A helical protein surface that mixes greasy side chains with polar and charged ones poses a double problem: a binder must shield the former from water without leaving the latter short of hydrogen-bond partners. Here the surface belonged to the Arabidopsis thaliana protein BPS1, and the binder was a nanobody, with three variable loops (CDR1 to CDR3) on a conserved framework. Every structure, gain, loss and tie described here was computed rather than measured.

Target sequence: ASSISKLVPKEKSDILTVSWMKQAMESLCETHNGIKTLITDLELPVSDWEDKWVDVYLDISVKLLDLCNAFSSELTRLNQGHLLLQFALHNLEANSPQNLSKAQSSLDSWKQHIVSKNPRIENCRAILSSLVQTLNLPKVKNSAKGKVLMRALYGVKVKTLYISGVFAAAFSGSSQNLMYLTVSNELPWAQSFMEVQNTMNAEIKNIFLSDGLTVLKELEAVASGVKKLYPAIQQGSIDPISLQPLKDSVTELSNGIDLVSKEVDCFFKILLSGRDTLLENLRSMGASTLQATSPKKAAGKNYRGF

Starting nanobody: EVQLVESGGGLVQPGGSLRLSCAASGFTFSSYWMSWVRQAPGKGLEWVATIKQDGSEKDYVDSVKGRFTISRDNAKKSLYLQMNSLRAEDTAVYYCARYPDWSGWFDYRGQGTLVTVSS

Here is the predicted structure of the unmutated complex.
């Protein structure tokens, strides 16, 4: 519950930085590891639980793995764009008319690349919408452990949906993916979450109103540096000292993309591990009585990197 | 379909040499500039070298100049990278790529070949 307030950075200007994205993903990793531990510590026999929470957990985890694959796909796409920036900088240093022409071509391709749509990110809206449609706090009677687990899963889902919506909005460059979740009033953290959501969404919308090429700060810094070089490229002369700020921005972006990618991969592994642990526990607790609840259809889906 | 298959990687000591190969198929190899790109563990992609369609023009990232030589054989539809005086920082997965392809991109598709430089 208190981990939700940690999403708000001390400086509002740090929202939609790669550093913030890394920290947000770390928070999701901690949260999902916590739910794995809770499931283990509760030692719940299958017979005390409706199949519903197991089905809910398995459905959520599959969809979150799909979101991780989409985020990794976008980070890979941005990393591919970095090849064009590196090649362009190399040619700008050489500073001949032929090298400047190669650099301009690479920078033009890079600009077109960063504004192009990623179909997997566009699909995140459908995945997130599906998760929202099943966002509820079910009534659990006659099981104190069940009530604890269902309240924890609800909180984990709310936090994960919100953060994933921010990532999808940032990567798509569209505020249409930004989440406006309504949560159950009976939970003690509900007021705090609504305040965090309102604060974060207001600042994110202000960022989308700016005239930048992109909403990610480190990527926009590179785009701004590239824009400043176009007049010099057109004049046919580049001062090598003037390239250093752009070089520094490109390095900072590349390092940030690597860090976020590692956290997304870590999150993917945590989700997969939690799913495997649950399925193993079901088998050891007499899974033969669960033939009708087999995950046959879910297992038929084609998981990337799985 | 377009295929690019890298080979020749392995474990080598600092100061050693390796020769990487890339077998190309599914496109007119002689019509494309070709490049080598690499990815060190936990790092992003880095451009290494580029060669013109006819082999007459070659370019390299500064960190490998004088140590690496890019070459091609259009009759065999093959791209090569001779790597000499290898250093620990050359450790990476190496990919061959078309550049530019139809979209103006570095188009790498293969599995890559791992080069490990360690004592």
């Amino acid at each position: 519950a208190s981990s939700i307030s940690k999403l708000v950075p001390k400086e509002k200007s740090d929202i939609l930085t790669v550093s913030w994205m890394k920290q947000a993903m770390e928070s999701l990793c901690e949260t999902h590891n916590g739910i794995k531990t809770l499931i283990t510590d509760l030692e719940l026999p299958v017979s005390d639980w409706e199949d519903k929470w197991v089905d809910v957990y398995l459905d959520i985890s599959v969809k979150l793995l799909d979101l991780c694959n989409a985020f990794s796909s976008e980070l890979t796409r941005l990393n591919q764009g970095h090849l064009l920036l590196q090649f362009a900088l190399h040619n700008l240093e050489a500073n001949s008319p032929q090298n400047l022409s190669k650099a301009q071509s690479s920078l033009d391709s890079w600009k077109q690349h960063i504004v192009s749509k990623n179909p997997r990110i566009e699909n995140c809206r459908a995945i997130l919408s599906s998760l929202v449609q099943t966002l509820n706090l079910p009534k659990v009677k006659n099981s104190a452990k069940g009530k604890v687990l269902m309240r924890a899963l609800y909180g984990v889902k709310v936090k994960t949906l919100y953060i994933s919506g921010v990532f999808a909005a940032a990567f798509s460059g569209s505020s249409q993916n930004l989440m406006y979740l309504t949560v159950s009033n009976e939970l003690p953290w509900a007021q705090s979450f609504m305040e965090v959501q309102n604060t974060m969404n207001a600042e994110i919308k202000n960022i989308f109103l700016s005239d930048g090429l992109t909403v990610l700060k480190e990527l926009e810094a590179v785009a701004s540096g590239v824009k400043k070089l176009y007049p010099a490229i057109q004049q046919g002369s580049i001062d090598p000292i003037s390239l250093q700020p752009l070089k520094d921005s490109v390095t900072e972006l590349s390092n940030g993309i690597d860090l976020v990618s590692k956290e997304v991969d870590c999150f993917f592994k945590i989700l997969l591990s939690g799913r495997d642990t649950l399925l193993e526990n079901l088998r050891s607790m007499g899974a033969s009585t669960l033939q009708a609840t087999s995950p046959k259809k879910a297992a038929g889906k084609n998981y990337r990197g799985f | 379909e377009v295929q690019l298959v890298e080979s020749g990687g392995g474990l080598v000591q600092p100061g050693g040499s390796l020769r990487l190969s890339c077998a190309a198929s599914g496109f007119t190899f002689s019509s494309y500039w070709m490049s080598w790109v690499r990815q060190a563990p936990g790092k992003g992609l880095e451009w290494v070298a580029t060669i013109k369609q006819d082999g007459s023009e070659k370019d390299y990232v500064d960190s490998v100049k004088g140590r690496f030589t890019i070459s091609r054989d259009n009759a065999k539809k093959s791209l090569y990278l001779q790597m000499n005086s290898l250093r620990a920082e050359d450790t990476a997965v190496y990919y061959c790529a078309r550049y530019p392809d139809w979209s103006g991109w570095f188009d790498y598709r293969g599995q890559g070949t791992l080069v490990t430089v360690s004592s």

Numbering runs sequentially along each chain, not by an antibody scheme. Each design was made from the best one so far, called the reference, and all swaps were in the binder.

## Design 1: Y99A

Y99 lay in CDR3, and its contacts were unknown because the starting nanobody could not be placed reliably on BPS1. The alanine version scored far above the start and became the reference. A99 made no lasting target contact, so the benefit was probably indirect: removing a bulky ring may have let the loop settle differently.

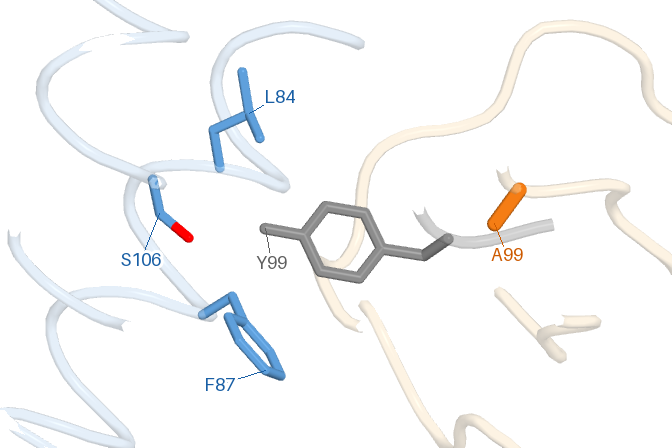
Y99A near target L84, F87 and S106, with the old side chain gray, the new one orange and target residues blue. These views use one predicted model apiece and draw its polar contacts as dashes; the text follows the consensus of the predictions, so the two can differ.

## Design 2: D107M/Y108F

Neither of these CDR3 residues had held a contact with the target. The pair of swaps was predicted to weaken binding greatly. F108 now rested on target L83, while binder L45 shifted from L83 to target Q80, and binder W105 lost target Q80 and L84. New contacts from binder E46 to target Q86, and from the binder's S103 backbone to target S109, apparently did not make up for the disturbed packing.

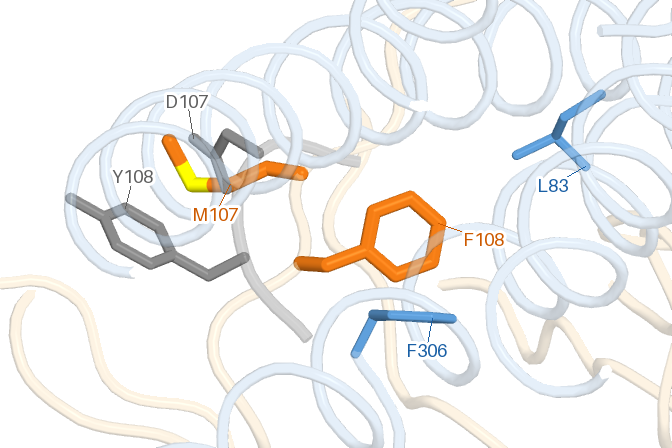
D107M/Y108F with target L83 and F306.

## Design 3: D62A

Framework residue D62 sat near target E93, another negative charge. Replacing it with alanine scored level with the reference, and the swap was not kept. A62 had no stable partner, suggesting that relieving the repulsion was worth little by itself.

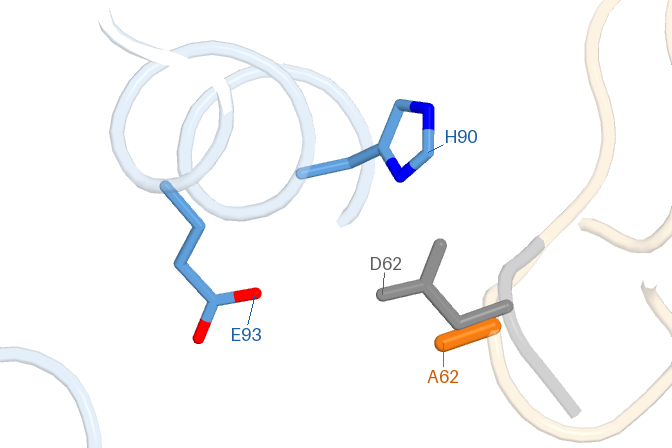
D62A with target H90 and E93.

## Design 4: K52N/W102Y

K52 in CDR2 had no regular target contact, whereas W102 in CDR3 lay against target F87, K102 and S105. This design scored slightly below the reference. Y102 kept F87 and K102, lost S105 and hydrogen-bonded to target N91. Binder T50 also reached F87, and the binder's S103 backbone bonded to target S106. These gains may have nearly offset the smaller ring, though neither swap was tested alone.

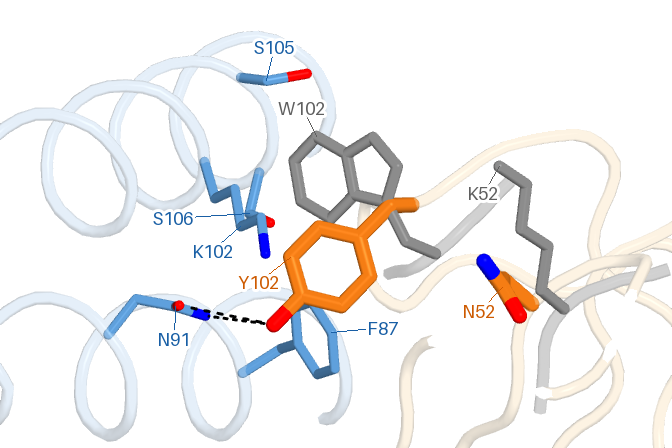
K52N/W102Y with target F87, N91, K102, S105 and S106.

## Design 5: D62N

The aspartate near target E93 was exchanged for its neutral amide counterpart. The swap was predicted to strengthen binding slightly and was carried forward. N62 just brushed target H90 and E93. Since alanine had also removed the charge without benefit, the light contact of a polar side chain may have supplied the small edge.

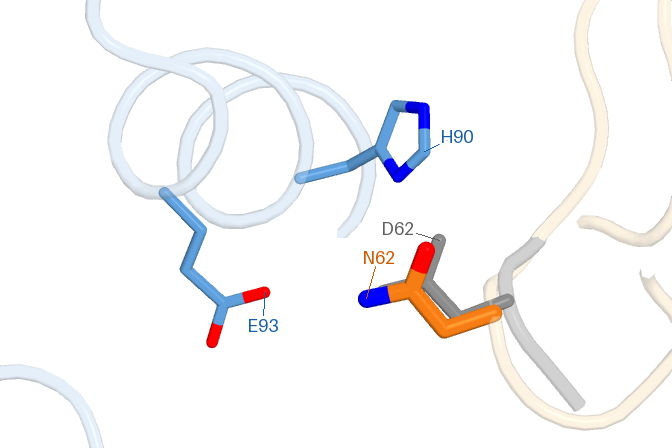
D62N with target H90 and E93.

## Design 6: D59T/W102L/S103Y/W105Y/F106D

D59 in CDR2 had leaned on target H90 and hydrogen-bonded to it. In CDR3, W102 covered target F87 and K102, S103 grazed target L84, F87 and S106, and W105 met target Q80, L84 and H113. F106 lay against target Q80 and L83, its backbone bonding to Q80.

The design scored far below the reference. No trustworthy binding arrangement remained, so new contacts could not be assigned. Shrinking aromatic side chains and putting a charge beside a leucine plausibly undermined the interface, but no single swap could be blamed.

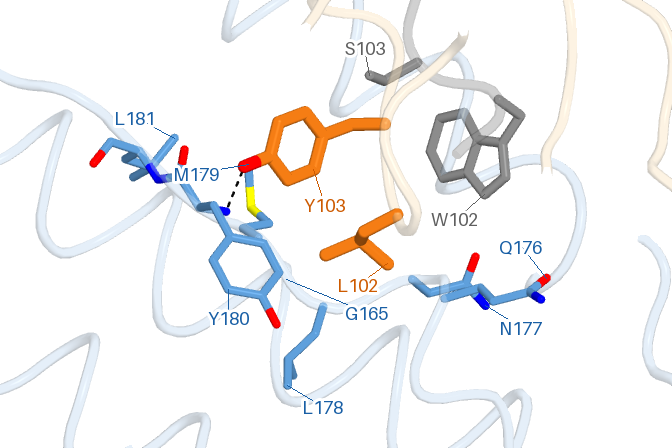
W102L/S103Y, with the old binder overlaid on the new pose, beside target G165, Q176, N177, L178, M179, Y180 and L181.

## Design 7: N62D/A99L/G104A

N62 had lightly touched target H90 and E93; in CDR3, A99 had no firm partner and G104 skimmed target L83 and F87. Together the swaps were predicted to weaken binding sharply. A104 pressed on F87, but D62 restored the like charge near E93, and binder F106 lost its backbone hydrogen bond to target Q80. The aspartate alone had carried only a slight cost, so added bulk in CDR3 was the likelier problem.

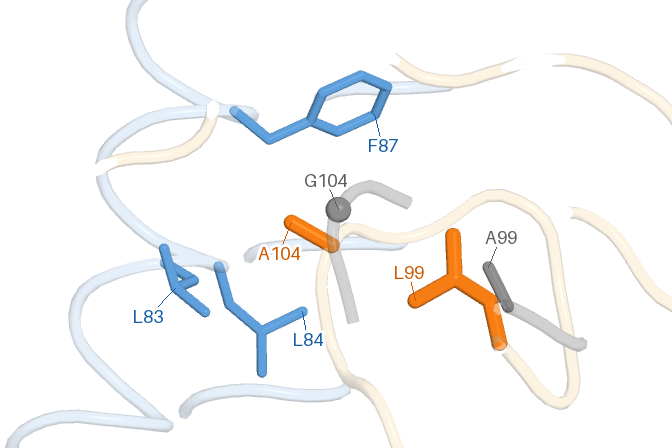
A99L/G104A with target L83, L84 and F87.

## Design 8: S35H/N62A

S35 in CDR1 had no consistent target contact, and N62 had only its glancing ones with target H90 and E93. The result scored a little below the reference. Neither new residue engaged the target, although binder E57 gained a salt bridge to target K102. Losing the asparagine's small advantage could account for the dip.

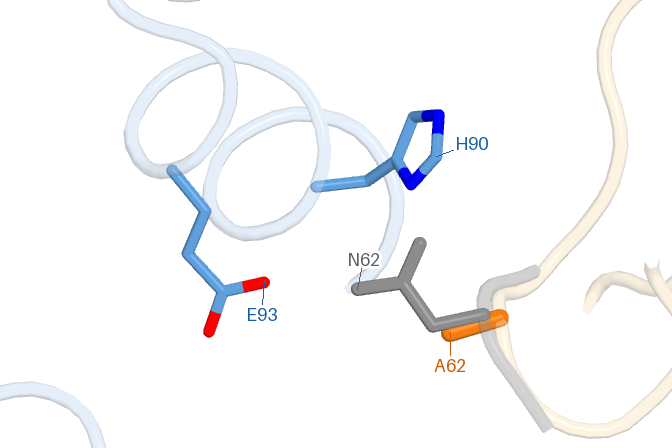
N62A with target H90 and E93.

## Design 9: S35H/K52N/S56D/N62A/A99G

The previous pair was joined by swaps at K52 and S56 in CDR2 and A99 in CDR3. Of the old residues, only N62 had even brushed the target. This combination scored slightly above the reference and replaced it.

None of the new side chains held a target contact. The bridge from binder E57 to target K102 appeared again, but it had not been enough in design 8. A more negative CDR2 might have suited that lysine, or glycine might have eased the CDR3 backbone; the contacts did not settle the matter.

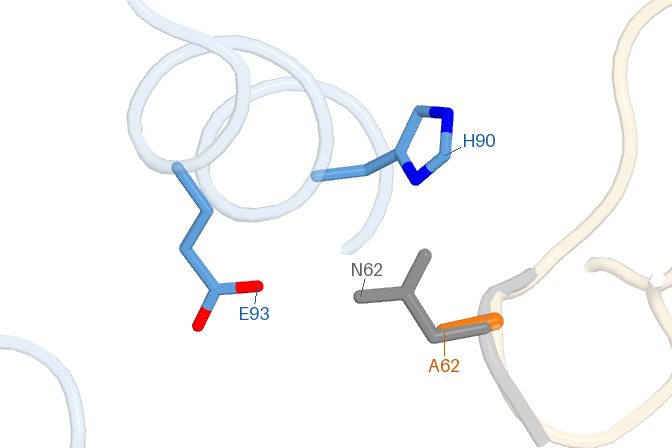
The N62A swap of this design with target H90 and E93.

## Design 10: W33F/D56S

Neither W33 in CDR1 nor D56 in CDR2 had a persistent partner on BPS1. Swapping both was predicted to weaken binding. Their replacements had none either, but binder E57 lost its bridge to target K102. The large tryptophan may have helped to position neighboring residues, although its effect was not isolated.

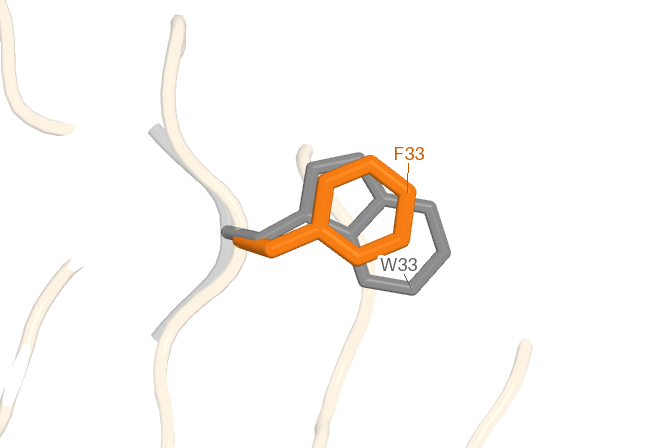
W33F, with no target residue close enough to draw.

## Design 11: D56S/D101Y

These swaps removed aspartates from CDR2 and CDR3, neither in steady contact with the target. The design scored far below the reference. S56 and Y101 found no partners, and binder L45 lost its packing against target N79. That change hardly explained so large a drop; D101 may have supported the shape of CDR3.

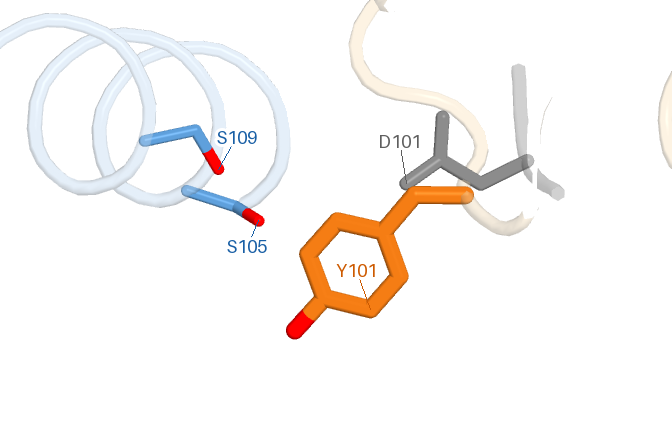
D101Y with target S105 and S109.

## Design 12: D56S/Y108L

Like D56, Y108 had made no sustained target contact. Predicted binding was essentially unchanged, and the reference stayed. The new side chains did not engage BPS1, although hydrogen bonds appeared between the binder's Y60 backbone and target H90, and between binder R109 and the target's F306 backbone. Tolerance of D56S here hinted that its companion swaps mattered more in designs 10 and 11.

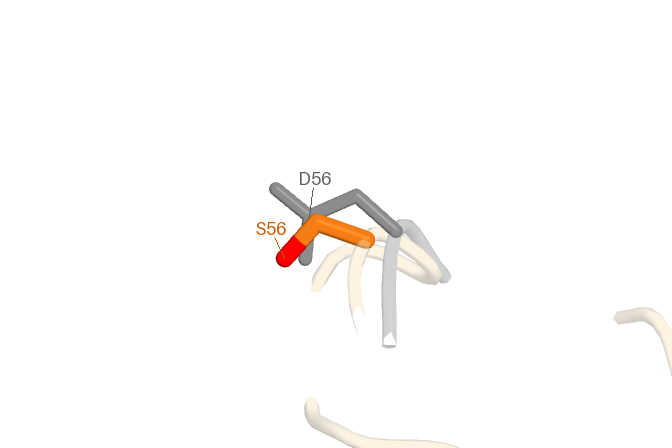
D56S, with no target residue near enough to show.

## Design 13: D56S/A62S

Neither D56 nor framework A62 had been holding on to the target. With serine at both positions, the design scored slightly below the reference. S56 remained unpartnered and S62 grazed target H90. The contacts did not explain the dip, but they suggested that a light polar touch at position 62 was no guarantee of benefit.

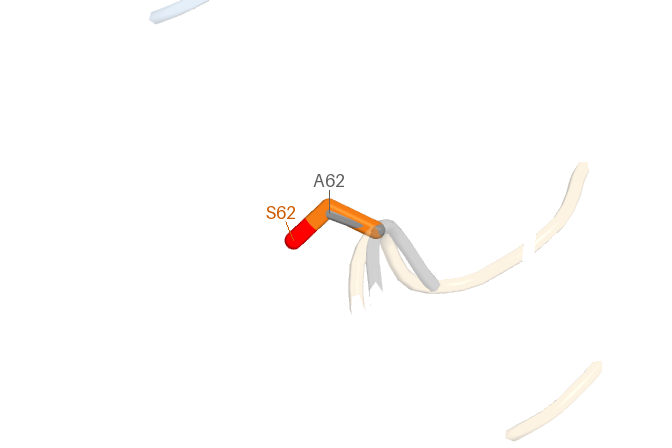
A62S, with no target residue within drawing range.

## Design 14: W105N/F106Q

W105 had covered target Q80, L84 and H113, while F106 lay on target Q80 and L83 and bonded to Q80 through its backbone. Exchanging both rings for amides scored about level with the reference, which was retained.

N105 only skimmed target L84 and S109, and Q106 scarcely reached L83. Binder W102 left target F87 to lie against target S101 and hydrogen-bond to target S105, while binder T50 took up contact with F87. This rearrangement may have compensated for the lost packing.

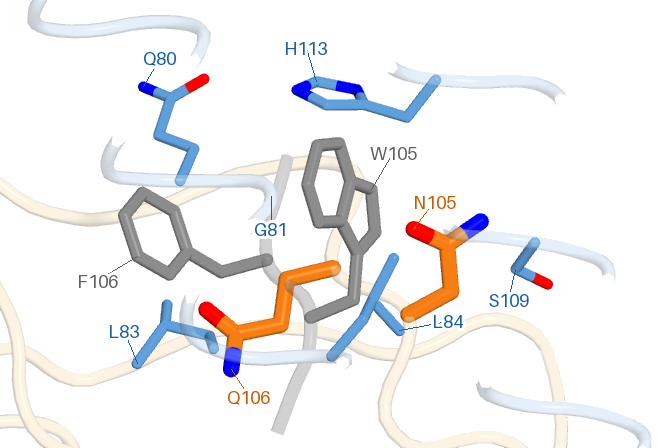
W105N/F106Q with target Q80, G81, L83, L84, S109 and H113.

## What the predictions favor

Design 9 was the best overall, scoring far above the start with a confidently modelled interface. Its net swaps were S35H/K52N/S56D/D62A/Y99G.

Final sequence: EVQLVESGGGLVQPGGSLRLSCAASGFTFSSYWMHWVRQAPGKGLEWVATINQDGDEKDYVASVKGRFTISRDNAKKSLYLQMNSLRAEDTAVYYCARGPDWSGWFDYRGQGTLVTVSS

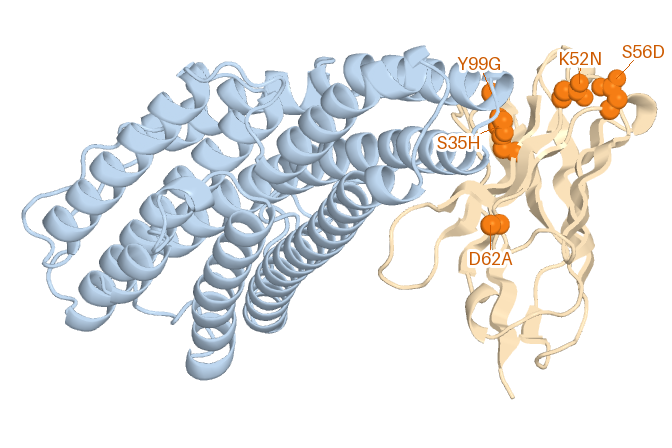
The final complex, with the target pale blue, the binder pale orange and side chains that differ from the start as orange spheres.

None of the changed residues held a target contact, and the framework carried much of the interface. Binder V37 and L45 covered target L83, L45 also met target N79, and binder W47 lay on target F87 and H90. The binder's backbone supplied hydrogen bonds from G44 to target D258, from L45 to target N79 and Q86, and from W47 to Q86.

The predictions favor keeping that hydrophobic framework face, with acidic binder residues D59 and E57 facing target H90 and K102, and a large aromatic at binder position 102 beside target F87 and K102. Binder W105 and F106 suit the patch around target Q80, L83 and L84, although a pair of amides was tolerated. Behind the interface, they favor a small residue at binder position 99 above all, and more tentatively a neutral one at 62. They argue against adding bulk at 99 and 104 together or replacing the loop contacts wholesale, and for caution with binder W33, D101 and D107, which had no steady target partner yet were each changed in a design that scored below its reference.